# Mutating a nanobody against an acetolactate synthase small subunit

The target is the small subunit of acetolactate synthase from Coriobacteriia, or possibly one domain of it.

Target sequence: MDKVLSVENFTLSIIVANRAGALSRVTGLFSRRGYNIDTLTVSPMVEDVTMSRIIMTSSGDEATRKQIIKQLDKLFDVKEVKLI

Starting nanobody: QVQLVESGGGSVQAGGSLRLSCAASGNTDDILTFGWFRQAPGKEREGVAALSTVNGNTYYADSVKGRFTVSLDNAKNTVYLQMNSLKPEDTALYYCAATFTYRPRRALEPSLYDYWGQGTQVTVSA

The two are predicted to dock like this:
Amino acid sequence: MDKVLSVENFTLSIIVANRAGALSRVTGLFSRRGYNIDTLTVSPMVEDVTMSRIIMTSSGDEATRKQIIKQLDKLFDVKEVKLI
Amino acid sequence: QVQLVESGGGSVQAGGSLRLSCAASGNTDDILTFGWFRQAPGKEREGVAALSTVNGNTYYADSVKGRFTVSLDNAKNTVYLQMNSLKPEDTALYYCAATFTYRPRRALEPSLYDYWGQGTQVTVSA
């Protein structure tokens, strides 16, 4: 039985090292691969000021969401990705 | 919401094998990591094995490496734990867990996981 892929809005929480260029590398991944960014918020983490949290909303099917996360994992700055 | 139901537990003599199953239902498309945990009486719950749905990578506690294998049947949304060469020390209540978080360095940490099954007992006699 083939899985039906539905396009849904989704939100990622991405924890990144708080260093120069980290946000640019994350957003660059989206633009280079043609992934949509609907909203984007970045703030330093209260618990660990060496880290920032990116809250990003986008749209895509399950395969797209998994591919985005796979690509984010390749970035040295990215420490955690969560679907919310 | 995700529901997890374990099965396949039982009693076996040392050296034997068991295969645990964990059927996932609900919002399964967003699960990024499955984990298997165990808890023996009087002990803390400990990570045994984990599998990422992002890239297929697997993670094992040192105590089970080479003996246990975690796998996923995506079509059935069912994760398995094949347990070979069982030892009395493997006796425990085994839990399936799932999370929407991808953080491989913490894949065997119970605090990463949002959803838990009821557990299935594994008893290994000498």

The site spans a target helix bearing Glu62, Arg65, Lys66, Ile69, Lys70 and Asp73, and a strand running from Lys79 to Leu83. The nanobody meets the helix mainly with CDR1 and CDR2, and lays CDR3 along the strand. Numbering is sequential along each chain, with no antibody scheme.

Every structure here, and every gain, loss or tie, is computed rather than measured. Each trial mutates the working design, the best nanobody so far, and is compared with it.

## L32I, Y102T and R103K

Is binding preserved with L32I, Y102T and R103K?

Result: No, predicted binding falls sharply, and no reliable complex emerges. In the working design, CDR1's Leu32 rests against target Lys66, Ile69 and Leu83. In CDR3, Tyr102 hydrogen-bonds to target Asp73 and Arg103 forms a salt bridge with target Glu80. The loss cannot be pinned on any one mutation.

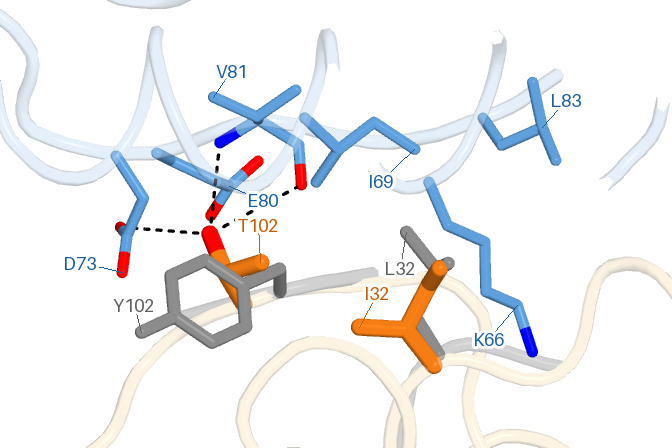
Y102T and L32I, with old side chains in gray, new ones in orange, and target residues including Ile69, Asp73 and Leu83 in blue. Each close-up shows one of several predicted models, with close polar atoms joined by dashes; a bond that most other predictions lack is treated as absent in the text.

## R103N

Does R103N compromise binding?

Result: No, it improves predicted binding. Asn103 hydrogen-bonds to target Glu80 in place of the old salt bridge, and the nanobody's Arg106 now pairs with that glutamate. The shorter, neutral side chain may leave room for this arrangement. Although nanobody Asp29 loses its salt bridge to target Lys3, the variant becomes the working design.

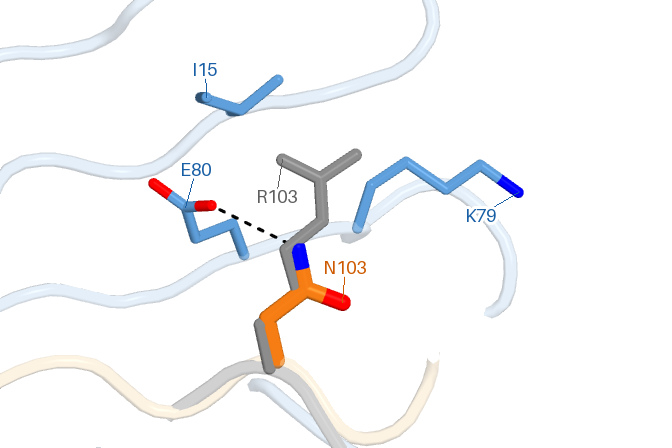
R103N beside target Lys79 and Glu80.

## D29Y, F100I and N103Y

Are D29Y, F100I and N103Y bad news for binding?

Result: Yes, predicted binding suffers badly, with no dependable placement on the target. Before mutation, CDR1's Asp29 lies by target Glu62 and Lys66, CDR3's Phe100 meets target Leu83 through both backbone bonding and packing, and Asn103 bonds to target Glu80. Disturbing any of these could be responsible.

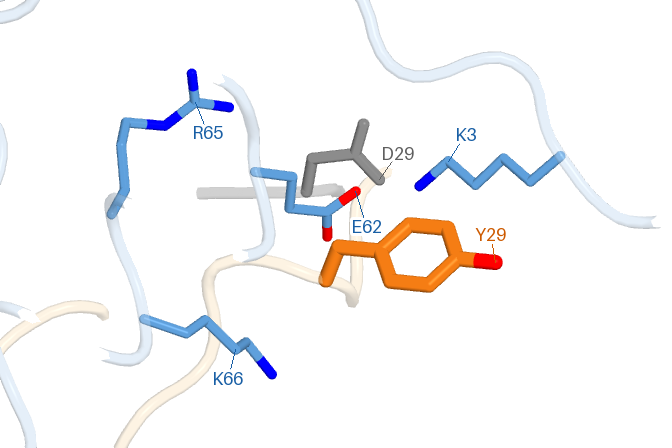
D29Y among target Lys3, Glu62, Arg65 and Lys66.

## N103G

Is binding preserved in the N103G variant?

Result: No, it is predicted to be much weaker. Glycine gives up the hydrogen bond to target Glu80 and only grazes that residue and Lys79. Nanobody Phe100 also stops resting against target Leu83, which suggests that the added flexibility unsettles CDR3.

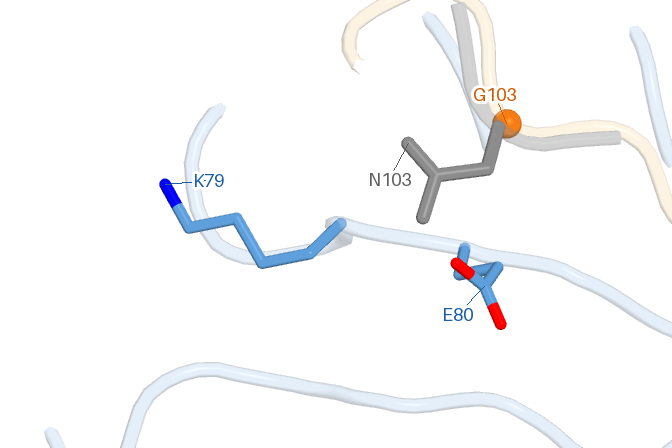
N103G next to target Lys79 and Glu80.

## Y102R

Does Y102R compromise binding?

Result: No, predicted binding roughly matches the working design, which stays unchanged. Arginine turns tyrosine's hydrogen bond with target Asp73 into a salt bridge and keeps the backbone bond to target Val81. Nanobody Val54 gains contact with target Asp73, but Leu32 slips away from target Lys66 and Leu83, so gains and losses may cancel.

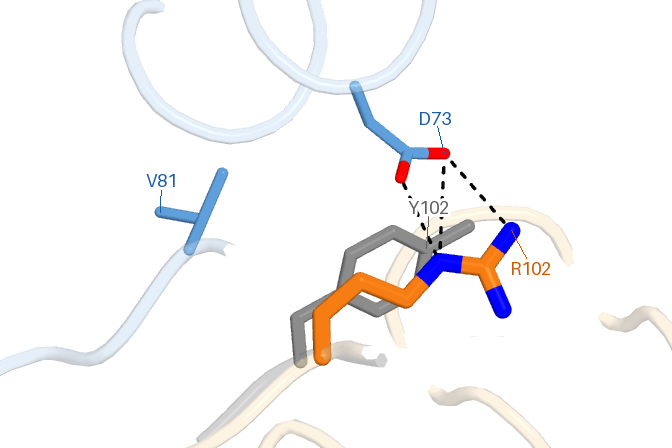
Y102R with target Asp73 and Val81.

## D29E, L32A and Y102N

Do D29E, L32A and Y102N spell trouble for binding?

Result: Yes, predicted binding drops steeply, and the docking becomes uncertain. Glu29 lengthens an acid already close to target Glu62, Ala32 removes most of a side chain that covered target Ile69 and Leu83, and Asn102 may be too short to reach target Asp73. Each is a plausible cause, but none is tested alone.

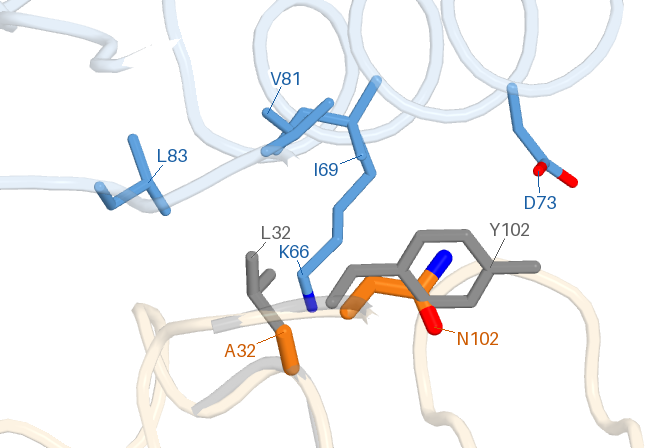
Y102N and L32A, overlaid on the earlier design's pose, near target Ile69, Asp73 and Leu83.

## L32M, T53E and R106H

Does binding survive L32M, T53E and R106H?

Result: No, it is predicted to be far weaker, with no trustworthy bound arrangement. The mutations alter Leu32's hydrophobic contact, add an acid where CDR2's Thr53 brushes target Lys66, and remove the arginine that pairs with target Glu80. Their separate effects are unknown.

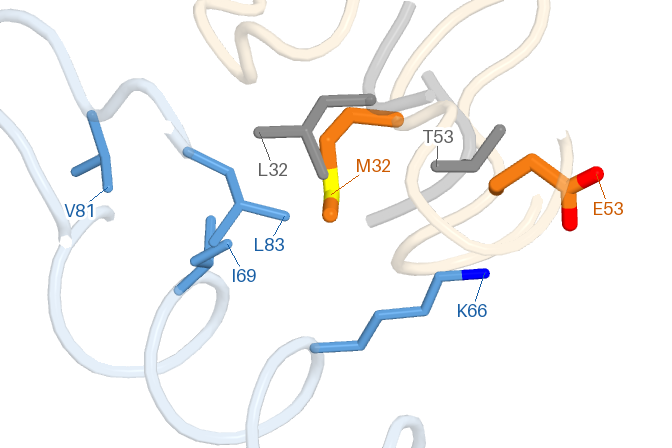
L32M and T53E near target Lys66, Ile69 and Leu83.

## N103D

Does N103D compromise binding?

Result: Yes, heavily, according to the prediction. Aspartate has nearly the shape of asparagine, but replaces a hydrogen-bond donor with a negative charge right beside target Glu80. Repulsion probably outweighs the new contacts elsewhere, including a salt bridge from nanobody Asp114 to target Lys82.

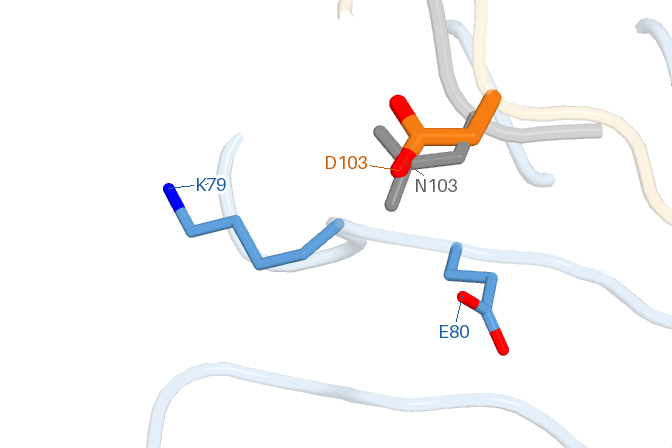
N103D beside target Lys79 and Glu80.

## L32W

Is L32W bad news for binding?

Result: No, the predicted effect is about neutral, and Leu32 stays. Tryptophan keeps contact with target Ile69 and Leu83, leaves Lys66, and extends to Val81 and Lys82. This patch apparently has room for a large ring but offers no clear reward for it.

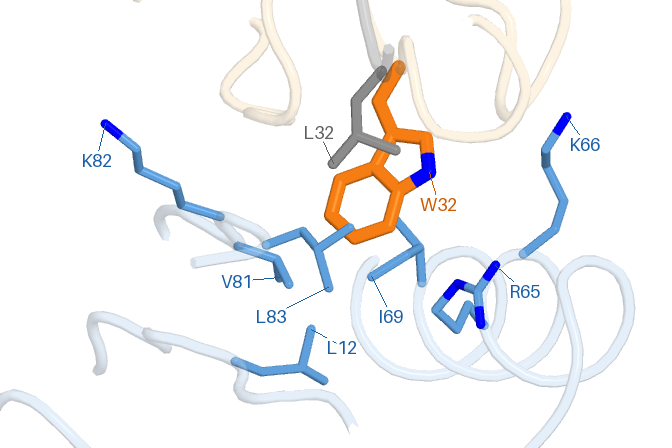
L32W among target Ile69, Val81, Lys82 and Leu83.

## D30E

Is binding preserved in the D30E variant?

Result: No, predicted binding is reduced. CDR1's Asp30 forms a salt bridge with target Arg65 and touches target Leu83, whereas glutamate keeps only the leucine contact. Its extra methylene seems to misplace the charge while gaining nothing in return.

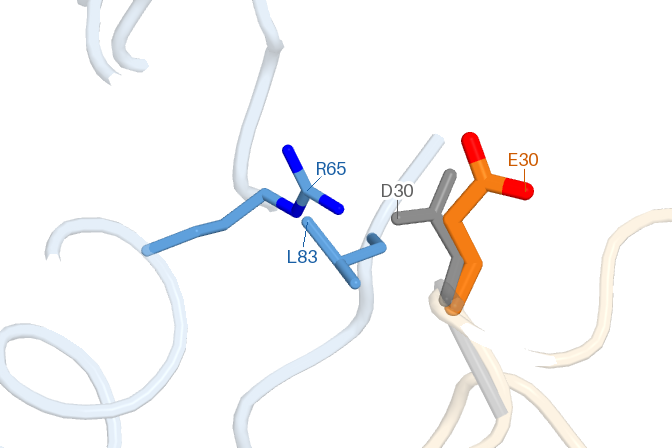
D30E with target Arg65 and Leu83.

## Y102G

Does Y102G compromise binding?

Result: Yes, the predicted loss is large, and the nanobody finds no convincing position. Glycine removes the side chain that bonds to target Asp73. It could in principle still pair with the backbone of target Val81, so that pairing seems to need a side chain's support or a stiffer loop.

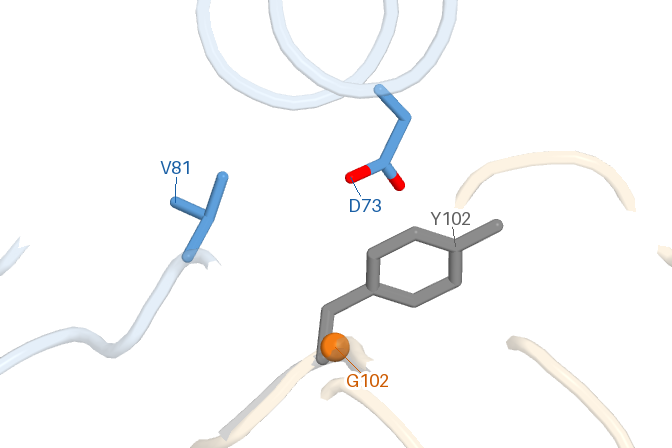
Y102G near target Asp73 and Val81.

## D30Y, I31V and Y102R

Are D30Y, I31V and Y102R bad news for binding?

Result: No, predicted binding rises, and all three enter the working design. Tyr30 gives up the salt bridge to target Arg65, but lies against Arg65 and Leu83 and hydrogen-bonds to target Glu8. Val31 makes no lasting contact, where isoleucine skimmed target Lys66. Arg102 again pairs with target Asp73. Since Y102R alone is neutral, the gain probably involves the CDR1 mutations, though neither is isolated.

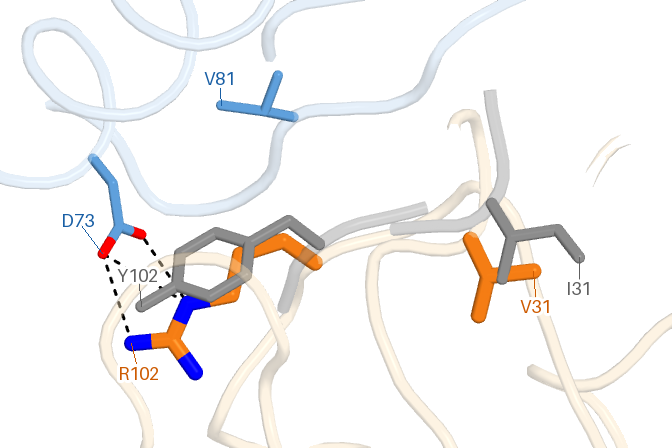
Y102R and I31V, shown with target Asp73 and Val81.

## T101I

Is binding preserved in the T101I variant?

Result: Yes, predicted binding is essentially unchanged, and Thr101 stays. Both β-branched side chains sit against target Glu80 and Lys82 from CDR3, suggesting that the threonine hydroxyl matters little here.

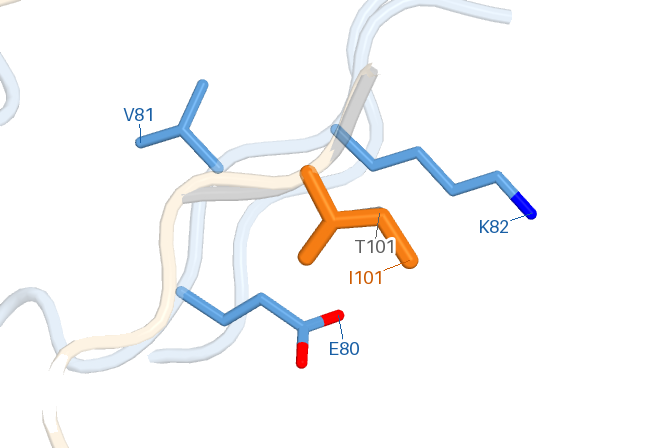
T101I alongside target Glu80, Val81 and Lys82.

## Y30F, R102Y and E109R

Do Y30F, R102Y and E109R compromise binding?

Result: Yes, predicted binding weakens. Phe30 still touches target Arg65 and Leu83 but lacks the hydroxyl that bonds to target Glu8. Tyr102 trades the salt bridge with target Asp73 for a hydrogen bond. CDR3 position 109 has no lasting target contact with either charge. The lost Glu8 bond is a reasonable suspect, but the mutations are not separated.

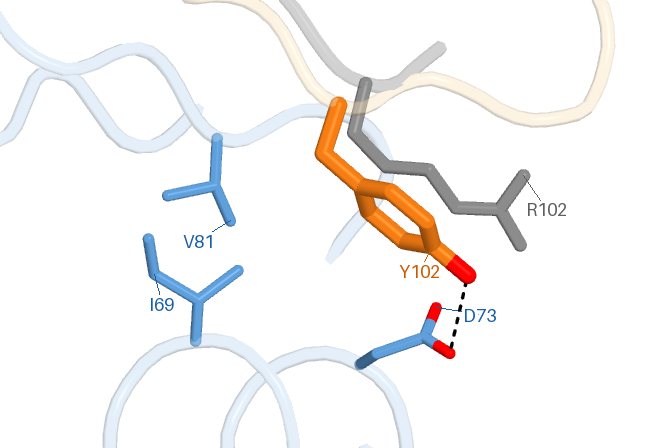
R102Y with target Ile69, Asp73 and Val81.

## Y30F, R102Y and D114S

Do Y30F, R102Y and D114S spell trouble for binding?

Result: Yes, predicted binding is far weaker, and the nanobody is modelled on a different patch. Phe30 leaves target Arg65 and Leu83 for Val42 and Pro44, while Tyr102 abandons target Asp73 for Ile37, Thr39 and Leu40. CDR3 position 114 has no stable target contact before or after, so the contacts do not explain why this trial differs so much from the previous one.

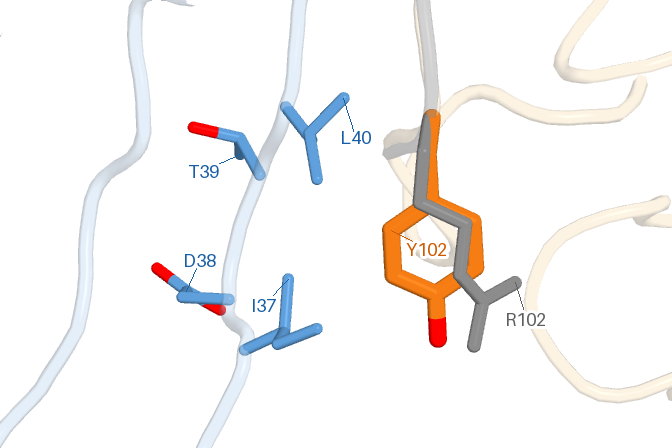
R102Y, with the earlier nanobody overlaid on the variant's pose, beside target Ile37, Thr39 and Leu40.

## Y30F, F100D and N103V

Is binding preserved with Y30F, F100D and N103V?

Result: No, predicted binding drops greatly, leaving no credible complex. Phe30 cannot hydrogen-bond to target Glu8, nor Val103's side chain to target Glu80, and Asp100 puts a charge where a ring rested on target Leu83. All look unfavorable, but their shares of the loss are unknown.

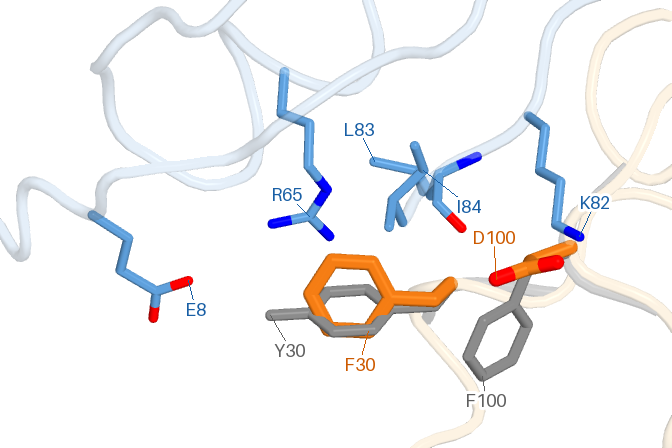
F100D and Y30F, overlaid on the earlier design's pose, near target Glu8, Arg65 and Leu83.

## R102F

Does R102F compromise binding?

Result: Yes, predicted binding is lower. Phenylalanine keeps the backbone bond to target Val81 and touches target Ile69 and Asp73, but cannot form arginine's salt bridge. CDR2's Asn55 also loses its hydrogen bond to target Asp73. The added nonpolar contact apparently does not repay leaving this acid without those partners.

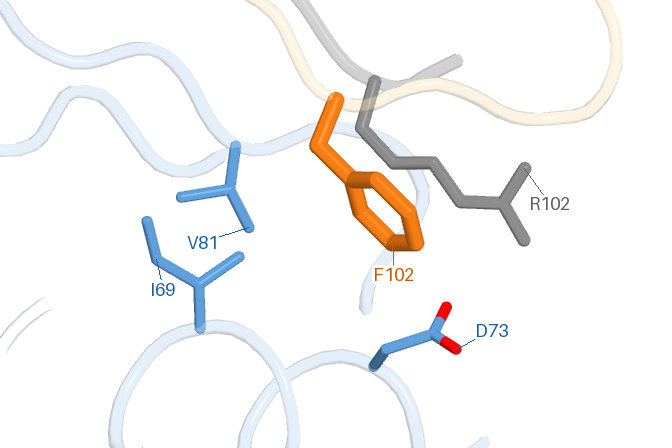
R102F among target Ile69, Asp73 and Val81.

## The final design

The best design overall carries D30Y, I31V, Y102R and R103N. It is predicted to bind far better than the starting nanobody, with a confidently modelled interface.

Final sequence: QVQLVESGGGSVQAGGSLRLSCAASGNTDYVLTFGWFRQAPGKEREGVAALSTVNGNTYYADSVKGRFTVSLDNAKNTVYLQMNSLKPEDTALYYCAATFTRNPRRALEPSLYDYWGQGTQVTVSA

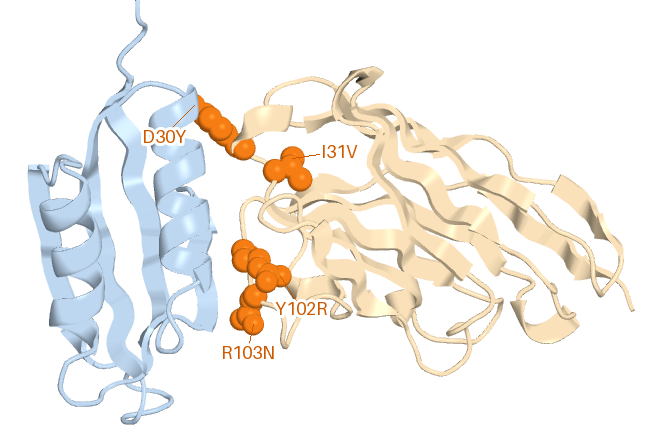
The whole final complex, with the target in pale blue, the nanobody in pale orange, and side chains that differ from the start as orange spheres.

## What this target wants from a binder

The predictions favor a CDR3 that pairs with the target strand, through the backbones of binder Phe100 and Arg102, while supplying partners for the nearby acids. Position 102 does best with a long side chain that can bond to target Asp73: arginine and tyrosine tie in a direct comparison, while phenylalanine and especially glycine fare poorly. At 103, neutral asparagine is favored for target Glu80, with binder Arg106 providing the salt bridge. Position 101 accepts threonine or isoleucine.

In CDR1, the favored design has tyrosine at 30, covering target Arg65 and Leu83 and reaching Glu8, although that mutation is never tested alone. Position 32 accepts leucine or tryptophan against target Ile69, and binder Asp29 ends up paired with target Lys66. From CDR2, Val54 and Asn55 complete the contact around target Asp73.

The predictions argue against glycine at 102 or 103, a negative charge facing target Glu80, and glutamate at 30. Even conservative swaps deserve caution here, since keeping the shape while changing the charge, or keeping the charge while changing the reach, can each lower predicted binding.